# Substitutions in a nanobody directed at a KTSC domain-containing protein

The target, a KTSC domain-containing protein or one domain of it: MQRYANRSGHSGVVAYELGADSITVKFTGGDRYLYDTDTTGADHIARMRELAREGQGLSTYISQHVRDRYARKLD

The starting nanobody (VHH): QLQLVESGGGLVQAGGSLRLSCTASGSTKVMGWFRQGPGKEREFVAVINLERDIIYYVDSVKGRFTISRDNAKNTLYLQMNSLKSEDTAVYYCAARTPSSPFGLYWGKGTRVTVSS

Backbone model:
Amino acid sequence: MQRYANRSGHSGVVAYELGADSITVKFTGGDRYLYDTDTTGADHIARMRELAREGQGLSTYISQHVRDRYARKLD
Amino acid sequence: QLQLVESGGGLVQAGGSLRLSCTASGSTKVMGWFRQGPGKEREFVAVINLERDIIYYVDSVKGRFTISRDNAKNTLYLQMNSLKSEDTAVYYCAARTPSSPFGLYWGKGTRVTVSS
């Protein structure tokens, strides 16, 4: 997985992995969640991928706009 | 809103020990410690995942720091041994809750100063 820069220093996101039409997000504590276009929606996936690469705003975006619309909890 | 209250910070000589505490006002799924040294970014120190019974440490503290939890008191501990000057920081308790699992709640921090 790619390290999340966490530019704010306050995010609970640790790492991410970009798939073709998906993103996997790893949170503090080791939990991983898969988000994909079918479940989460293409607009959200595009925005989450952008925020992941920027290293800022991803956890806030998930909490406010995506919420529990992940495809799978991987662990 | 979850409240996290840290205590146990203070001034300690290099090579010494200190124990930090963090009491949570409600249920948590993950609890951990972060720190911010002078002029530095906040960094991860240690975390316990209570749902998976897993503990992680940053490499620089492995073998010196021990994270633990008293479930009856809803309290997280960080035992810090063999302290070094680079451990000087404000230490923050952080948590994720079952009801708000995608963000972190933060305490106000407790200051640790390691003098030579």

Residues are numbered sequentially along each chain, without an antibody numbering scheme. All structures and binding outcomes described here come from computational prediction rather than measurement.

The site spans target loops, strands and a helix. Binder F102 lies against a largely hydrophobic patch formed by target F27, Y33, I62, R67 and Y70. Binder V30, F34, V47, N49, Y56 and R96 gather around the target loop at T28 and G29, while binder R42, L104 and W106 meet the loop carrying H10 and G12. Binder K29, E51 and R52 form salt bridges with target D31, K73 and D75, respectively.

## 1. F102Y and L104Y

With F102Y and L104Y, the variant comes out far behind the starting design in the prediction. Binder F102 gains a hydroxyl at the hydrophobic patch, and L104, which rests on target G12, becomes a bulky aromatic residue. Either could disturb the fit, but the variant cannot be placed reliably enough to tell.

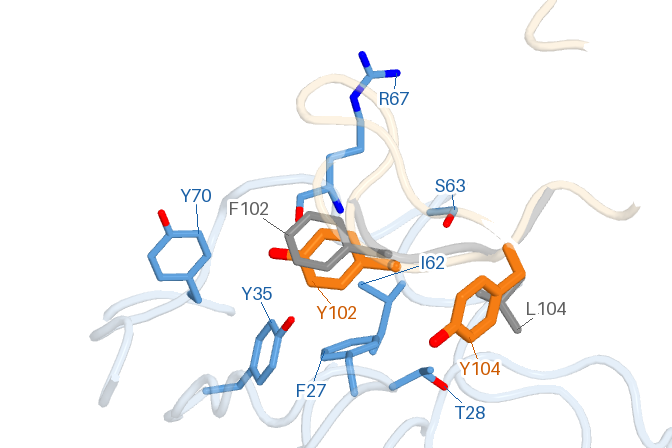
F102Y and L104Y are overlaid on the earlier pose near target F27, T28 and I62, with old side chains gray, new ones orange and target residues blue. Here and below, any dashes link polar atoms that lie close in one sampled model; only those that persist from model to model count as bonds in the text.

## 2. F102Y

On its own, F102Y is predicted to be harmful, though less so than the pair, which suggests that L104Y adds a cost. Tyrosine retains the ring that meets target F27 and I62, but its hydroxyl needs room and a polar partner. It may lack these in this background, although the pose is too uncertain to show it.

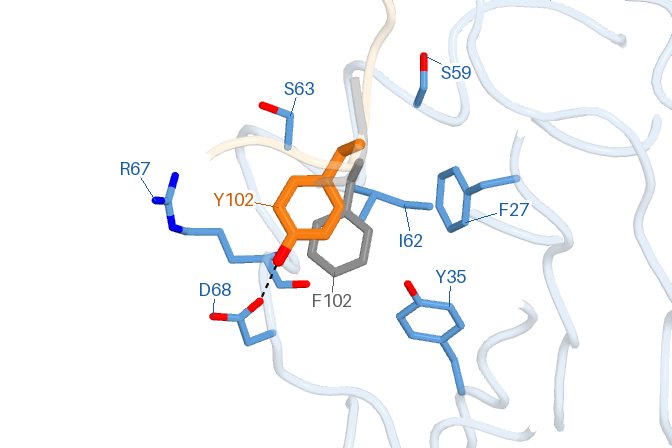
F102Y is shown with target F27, I62, R67 and D68.

## 3. R96L

R96L is expected to hurt badly. Binder R96 lies along target F27 and T28, donates a hydrogen bond to the T28 backbone and forms a salt bridge with D31. No dependable pose emerges for the variant, but leucine is shorter and can supply neither polar interaction, which probably accounts for the loss.

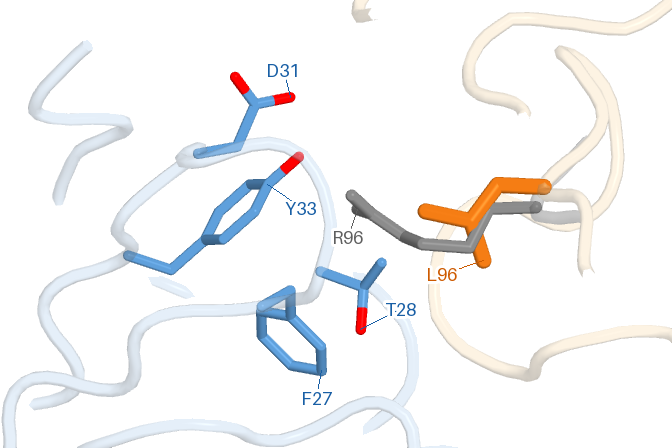
R96L appears beside target F27, T28, D31 and Y33.

## 4. F102M

The prediction puts F102M far behind the starting design. Methionine is hydrophobic, but it offers a flexible chain where phenylalanine presents a flat ring to target F27, Y33 and Y70. Its contacts are unresolved, yet the result suggests that hydrophobicity alone does not satisfy this patch.

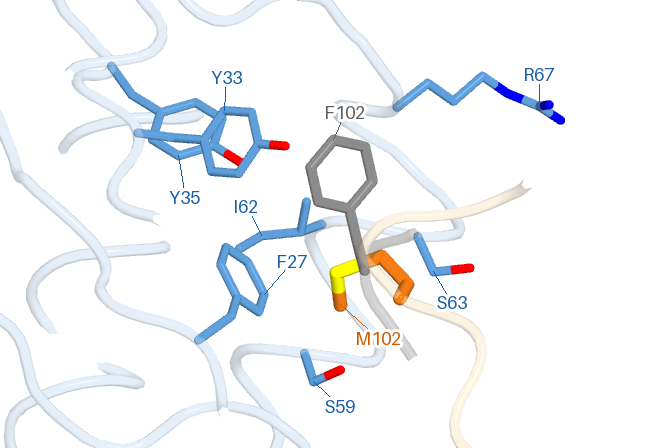
F102M is drawn among target F27, Y33, I62 and R67.

## 5. Y56T and F102M

Combining Y56T with F102M is predicted to be very harmful. The binder gives up the ring that touches target G29 as well as the ring in the hydrophobic patch, and its position becomes uncertain. Because F102M already does poorly alone, little can be inferred about Y56T.

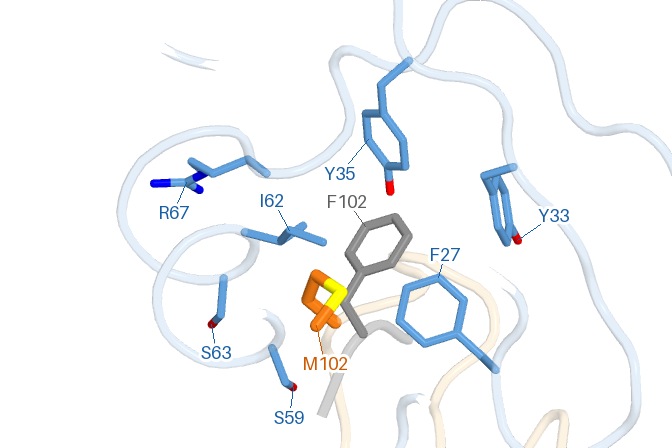
The F102M substitution of this pair is shown near target F27, Y33 and I62.

## 6. R52F and Y56L

Together, R52F and Y56L are expected to hurt greatly. Binder R52 engages both the charge and the backbone of target D75, polar interactions that phenylalanine cannot reproduce. Leucine also offers target G29 less surface than binder Y56 does. Without a trustworthy pose or single substitutions, the two effects cannot be separated.

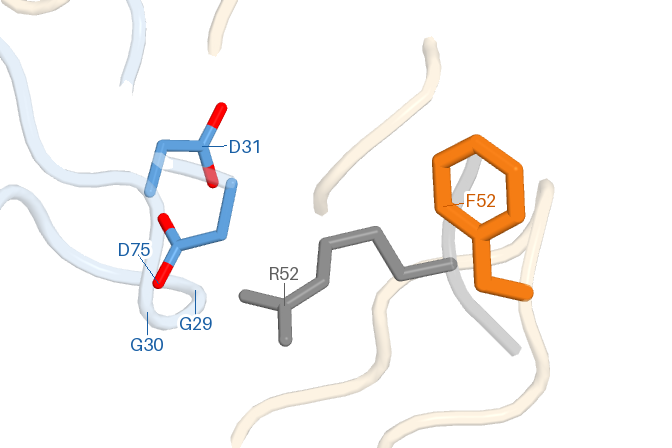
R52F is overlaid on the earlier pose near target G29, D31 and D75.

## 7. N49Y and F102Y

The variant carrying N49Y and F102Y comes out far behind in the prediction. Binder N49 forms a hydrogen bond to the backbone of target G29, a close approach that a much larger tyrosine might obstruct. The loss exceeds that of F102Y alone, implicating N49Y, although the new contacts are unknown.

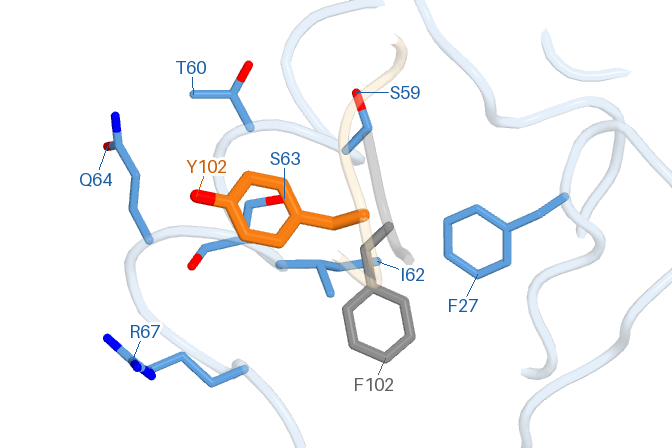
F102Y is superimposed on the earlier pose beside target F27, I62, S63 and R67.

## 8. R96W

R96W is predicted to be strongly harmful. Tryptophan could in principle cover target F27, but it has no charge to pair with D31, and the variant finds no convincing pose. Taken with R96L, this suggests that nonpolar bulk cannot replace the reach and polar tip of arginine.

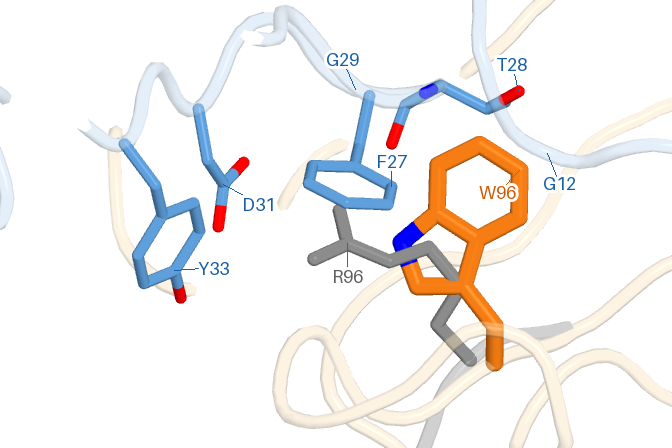
R96W is laid onto the earlier pose near target F27, T28 and D31.

## 9. K29F

K29F is predicted to be helpful, and this variant replaces the starting design as the best design so far. Binder K29 forms a salt bridge with target D31 but also sits near the positive charge of target K73. F29 makes no lasting contact with the target, so the gain may come from relieving that repulsion.

Elsewhere, binder L104 now also touches target T28, while the hydrogen bonds from binder R42 to target H10 and from binder R52 to the target D75 backbone disappear. A salt bridge must be weighed together with its surroundings.

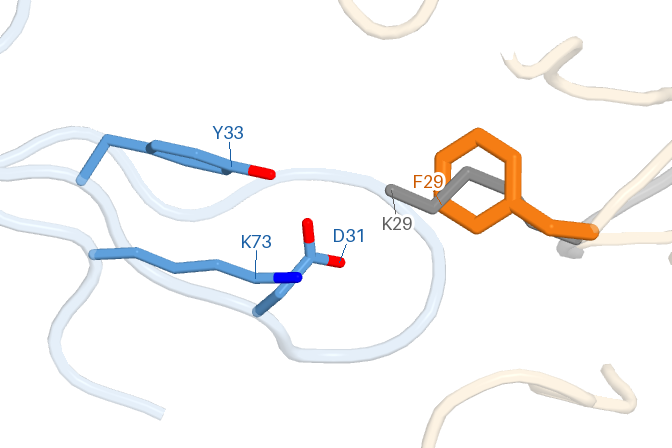
K29F is shown with target D31, Y33 and K73.

## 10. G103Y and L104Q

Adding G103Y and L104Q to the K29F design is expected to hurt severely. Binder G103 only grazes target S63, while L104 rests against target G12 and T28. Tyrosine may be too large at the first position, or glutamine too polar at the second. The modelled complex is too uncertain to decide.

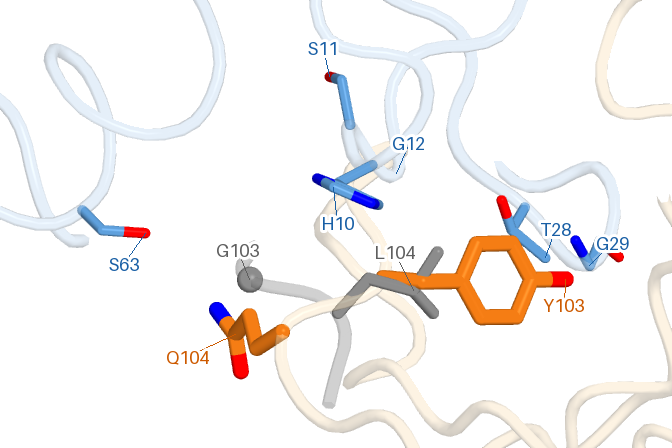
G103Y and L104Q are overlaid on the earlier pose near target G12, T28 and S63.

## 11. E51D and R96Y

In the prediction, E51D with R96Y falls far behind the best design so far. Binder E51 pairs with target K73 while lying near the like charge of D31, and aspartate keeps that charge on a shorter arm. Tyrosine cannot preserve the salt bridge from binder R96 to target D31. The pose is unresolved and E51D may contribute, but the result agrees with the other replacements of R96.

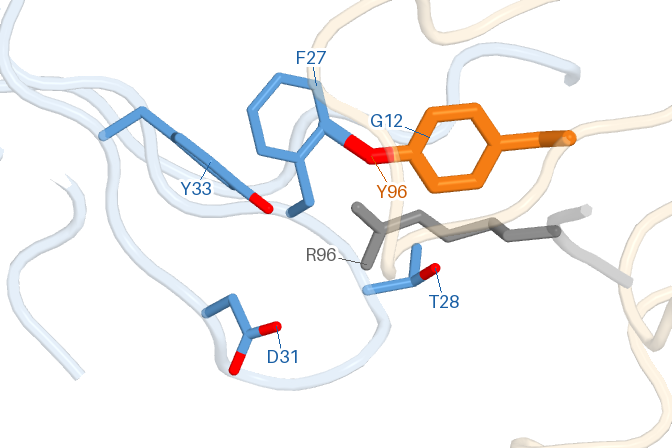
R96Y appears with target F27, T28, D31 and Y33.

## 12. L104M

L104M is expected to help, and it joins K29F in the best design so far. Methionine touches target G12 and T28 just as leucine does, so the contacts alone do not explain the gain. An unbranched, flexible side chain may simply settle more comfortably against these loops.

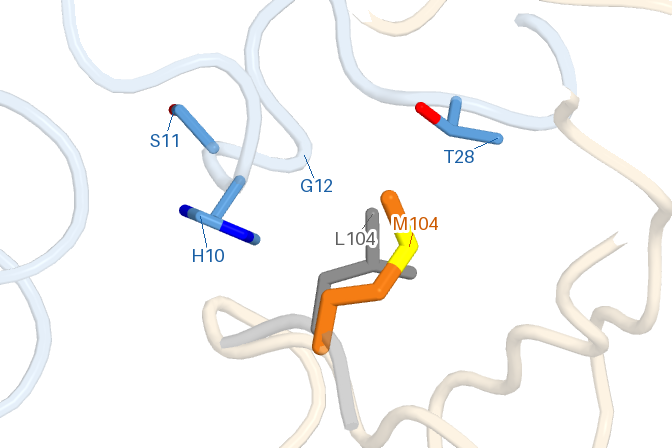
L104M is drawn beside target H10, S11, G12 and T28.

## 13. V30I and R52I

The pair V30I and R52I is predicted to be very harmful. Before the substitutions, binder V30 lies against target T28 and G29, and binder R52 against D75. Afterward the nanobody sits differently, with I30 just brushing target S63 and I52 resting on T60. Extra bulk at position 30 or the lost charge at 52 may disfavor the original arrangement.

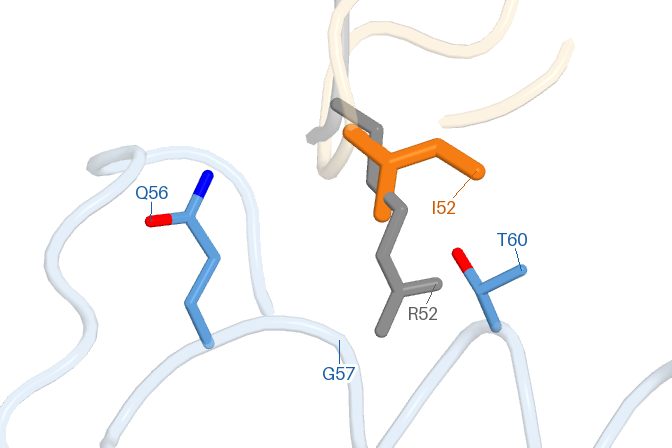
R52I is shown near target Q56, G57 and T60, with the old binder laid onto the new pose.

## 14. V30S and F102I

V30S and F102I leave the variant far behind in the prediction. Serine offers less nonpolar surface to target T28 and G29, and isoleucine brings a branched chain to the patch that held an aromatic ring. Both could loosen the packing, but there is no reliable pose from which to apportion the loss.

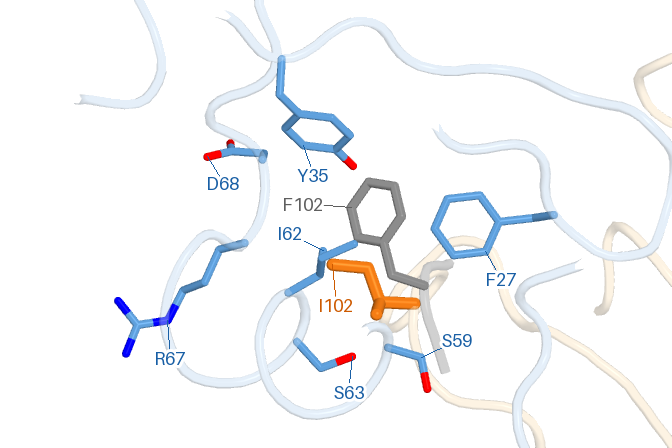
F102I is overlaid on the earlier pose among target F27, I62, S63 and R67.

## 15. F102Y and G103L

With F102Y and G103L, the variant comes out ahead in the prediction, and both are carried forward alongside K29F and L104M. Binder Y102 keeps the contacts with target F27, Y33, I62 and R67, loses Y70 and gains S63. It also forms hydrogen bonds to target D68 and the R67 backbone. Binder L103 rests against target S63, which glycine scarcely reaches.

F102Y alone is predicted to hurt the starting design, so context matters. The neighboring leucine may position the loop so that the hydroxyl finds partners. However, G103L is not tested alone, and K29F and L104M are now present too, so no single substitution can take the credit.

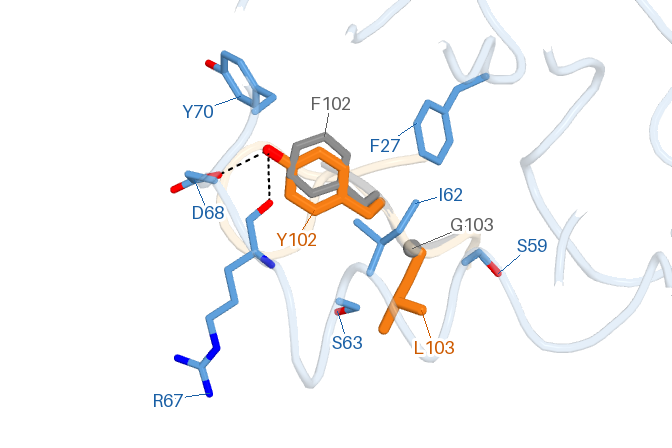
F102Y and G103L are shown with target F27, I62, S63, R67 and D68.

## 16. P98S

P98S is expected to hurt and is not kept. Neither proline nor serine makes steady contact with the target here, yet binder Y102 loses its contact with target Y33. Proline restricts backbone motion, so it may help hold the loop that presents Y102.

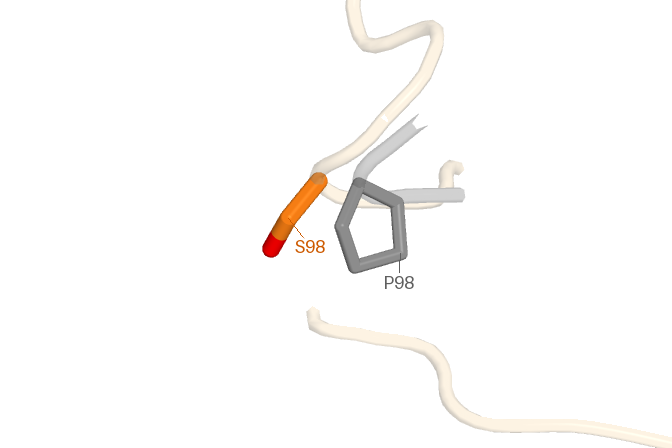
P98S is shown with no target residue close enough to draw.

## 17. D53G

D53G is predicted to be harmless, with no clear gain, so the best design so far retains D53. Neither aspartate nor glycine engages the target consistently. Unlike P98, this binder side chain appears to have little indirect role either.

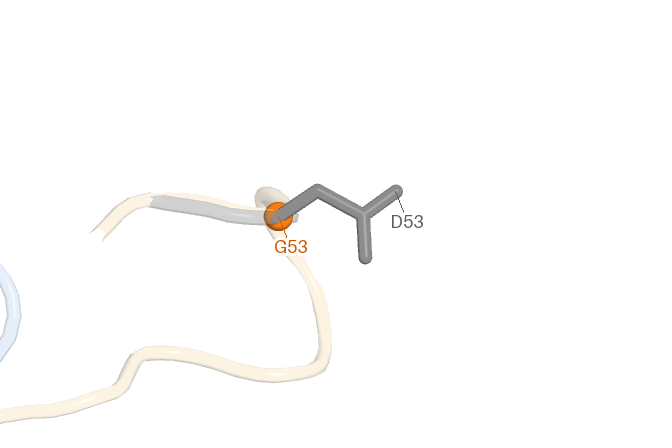
D53G appears without target residues, as none lies near enough.

## 18. R52H and Y102S

The prediction places R52H with Y102S far behind the best design so far. Binder R52 by now only skims target D75, whereas Y102 covers the hydrophobic patch and forms hydrogen bonds at its edge. Losing that ring is the likelier cause, but the substitutions are not separated and the new pose is uncertain.

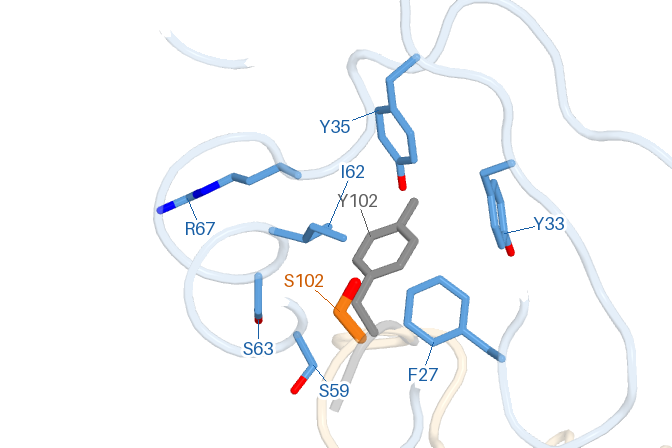
Y102S is laid onto the earlier pose near target F27, Y33, I62 and R67.

## 19. S100E

S100E comes out about level in the prediction and is not adopted. Binder S100 has no lasting target contact, while E100 forms a hydrogen bond to target S63. The bond may only repay the cost of drawing a flexible, charged side chain away from water.

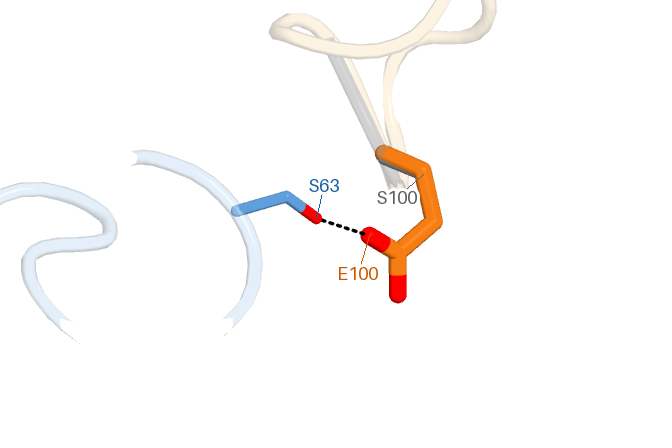
S100E is drawn beside target S63.

## The final design and what the target favors

The best design overall is variant 15, which carries K29F, F102Y, G103L and L104M. It comes out far ahead of the starting design in the prediction, and its interface is modelled with confidence.

Final sequence: QLQLVESGGGLVQAGGSLRLSCTASGSTFVMGWFRQGPGKEREFVAVINLERDIIYYVDSVKGRFTISRDNAKNTLYLQMNSLKSEDTAVYYCAARTPSSPYLMYWGKGTRVTVSS

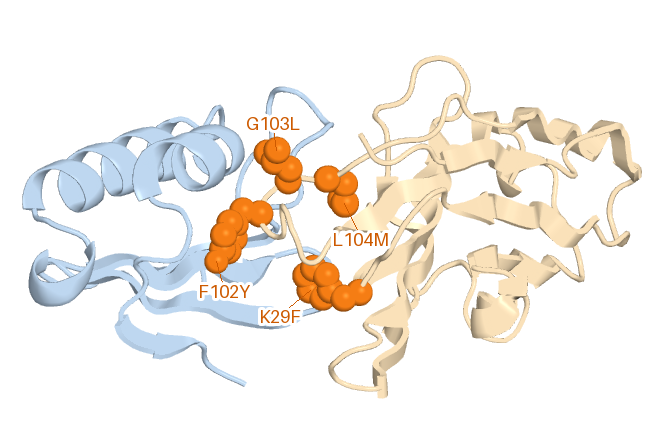
The whole final complex shows the target in pale blue and the binder in pale orange, with the side chains of K29F, F102Y, G103L and L104M as orange spheres.

The predictions favor an aromatic ring at binder position 102, against target F27, Y33, I62 and R67. Phenylalanine is preferred in the starting background, while tyrosine does well in the company of F29, L103 and M104. They also favor arginine at binder position 96, reaching target D31 and the T28 backbone. Medium-sized hydrophobic side chains complete this loop, with L103 on target S63 and M104 on G12 and T28, and proline at 98 may support its shape.

Around this core, binder V30, F34, V47 and N49 hold target T28 and G29, binder R42 and W106 form hydrogen bonds with H10, and binder E51 pairs with K73, although none of these is varied alone. At binder position 29, near target K73, neutral phenylalanine is favored over lysine.

The predictions argue against removing the ring at 102, replacing R96 with an uncharged residue or exchanging P98 for serine. Tyrosine at 49 or 104 also looks unfavorable, on the evidence of paired substitutions. An added hydrogen bond need not bring a gain, and the favored design places its polar contacts around a well-packed aromatic center.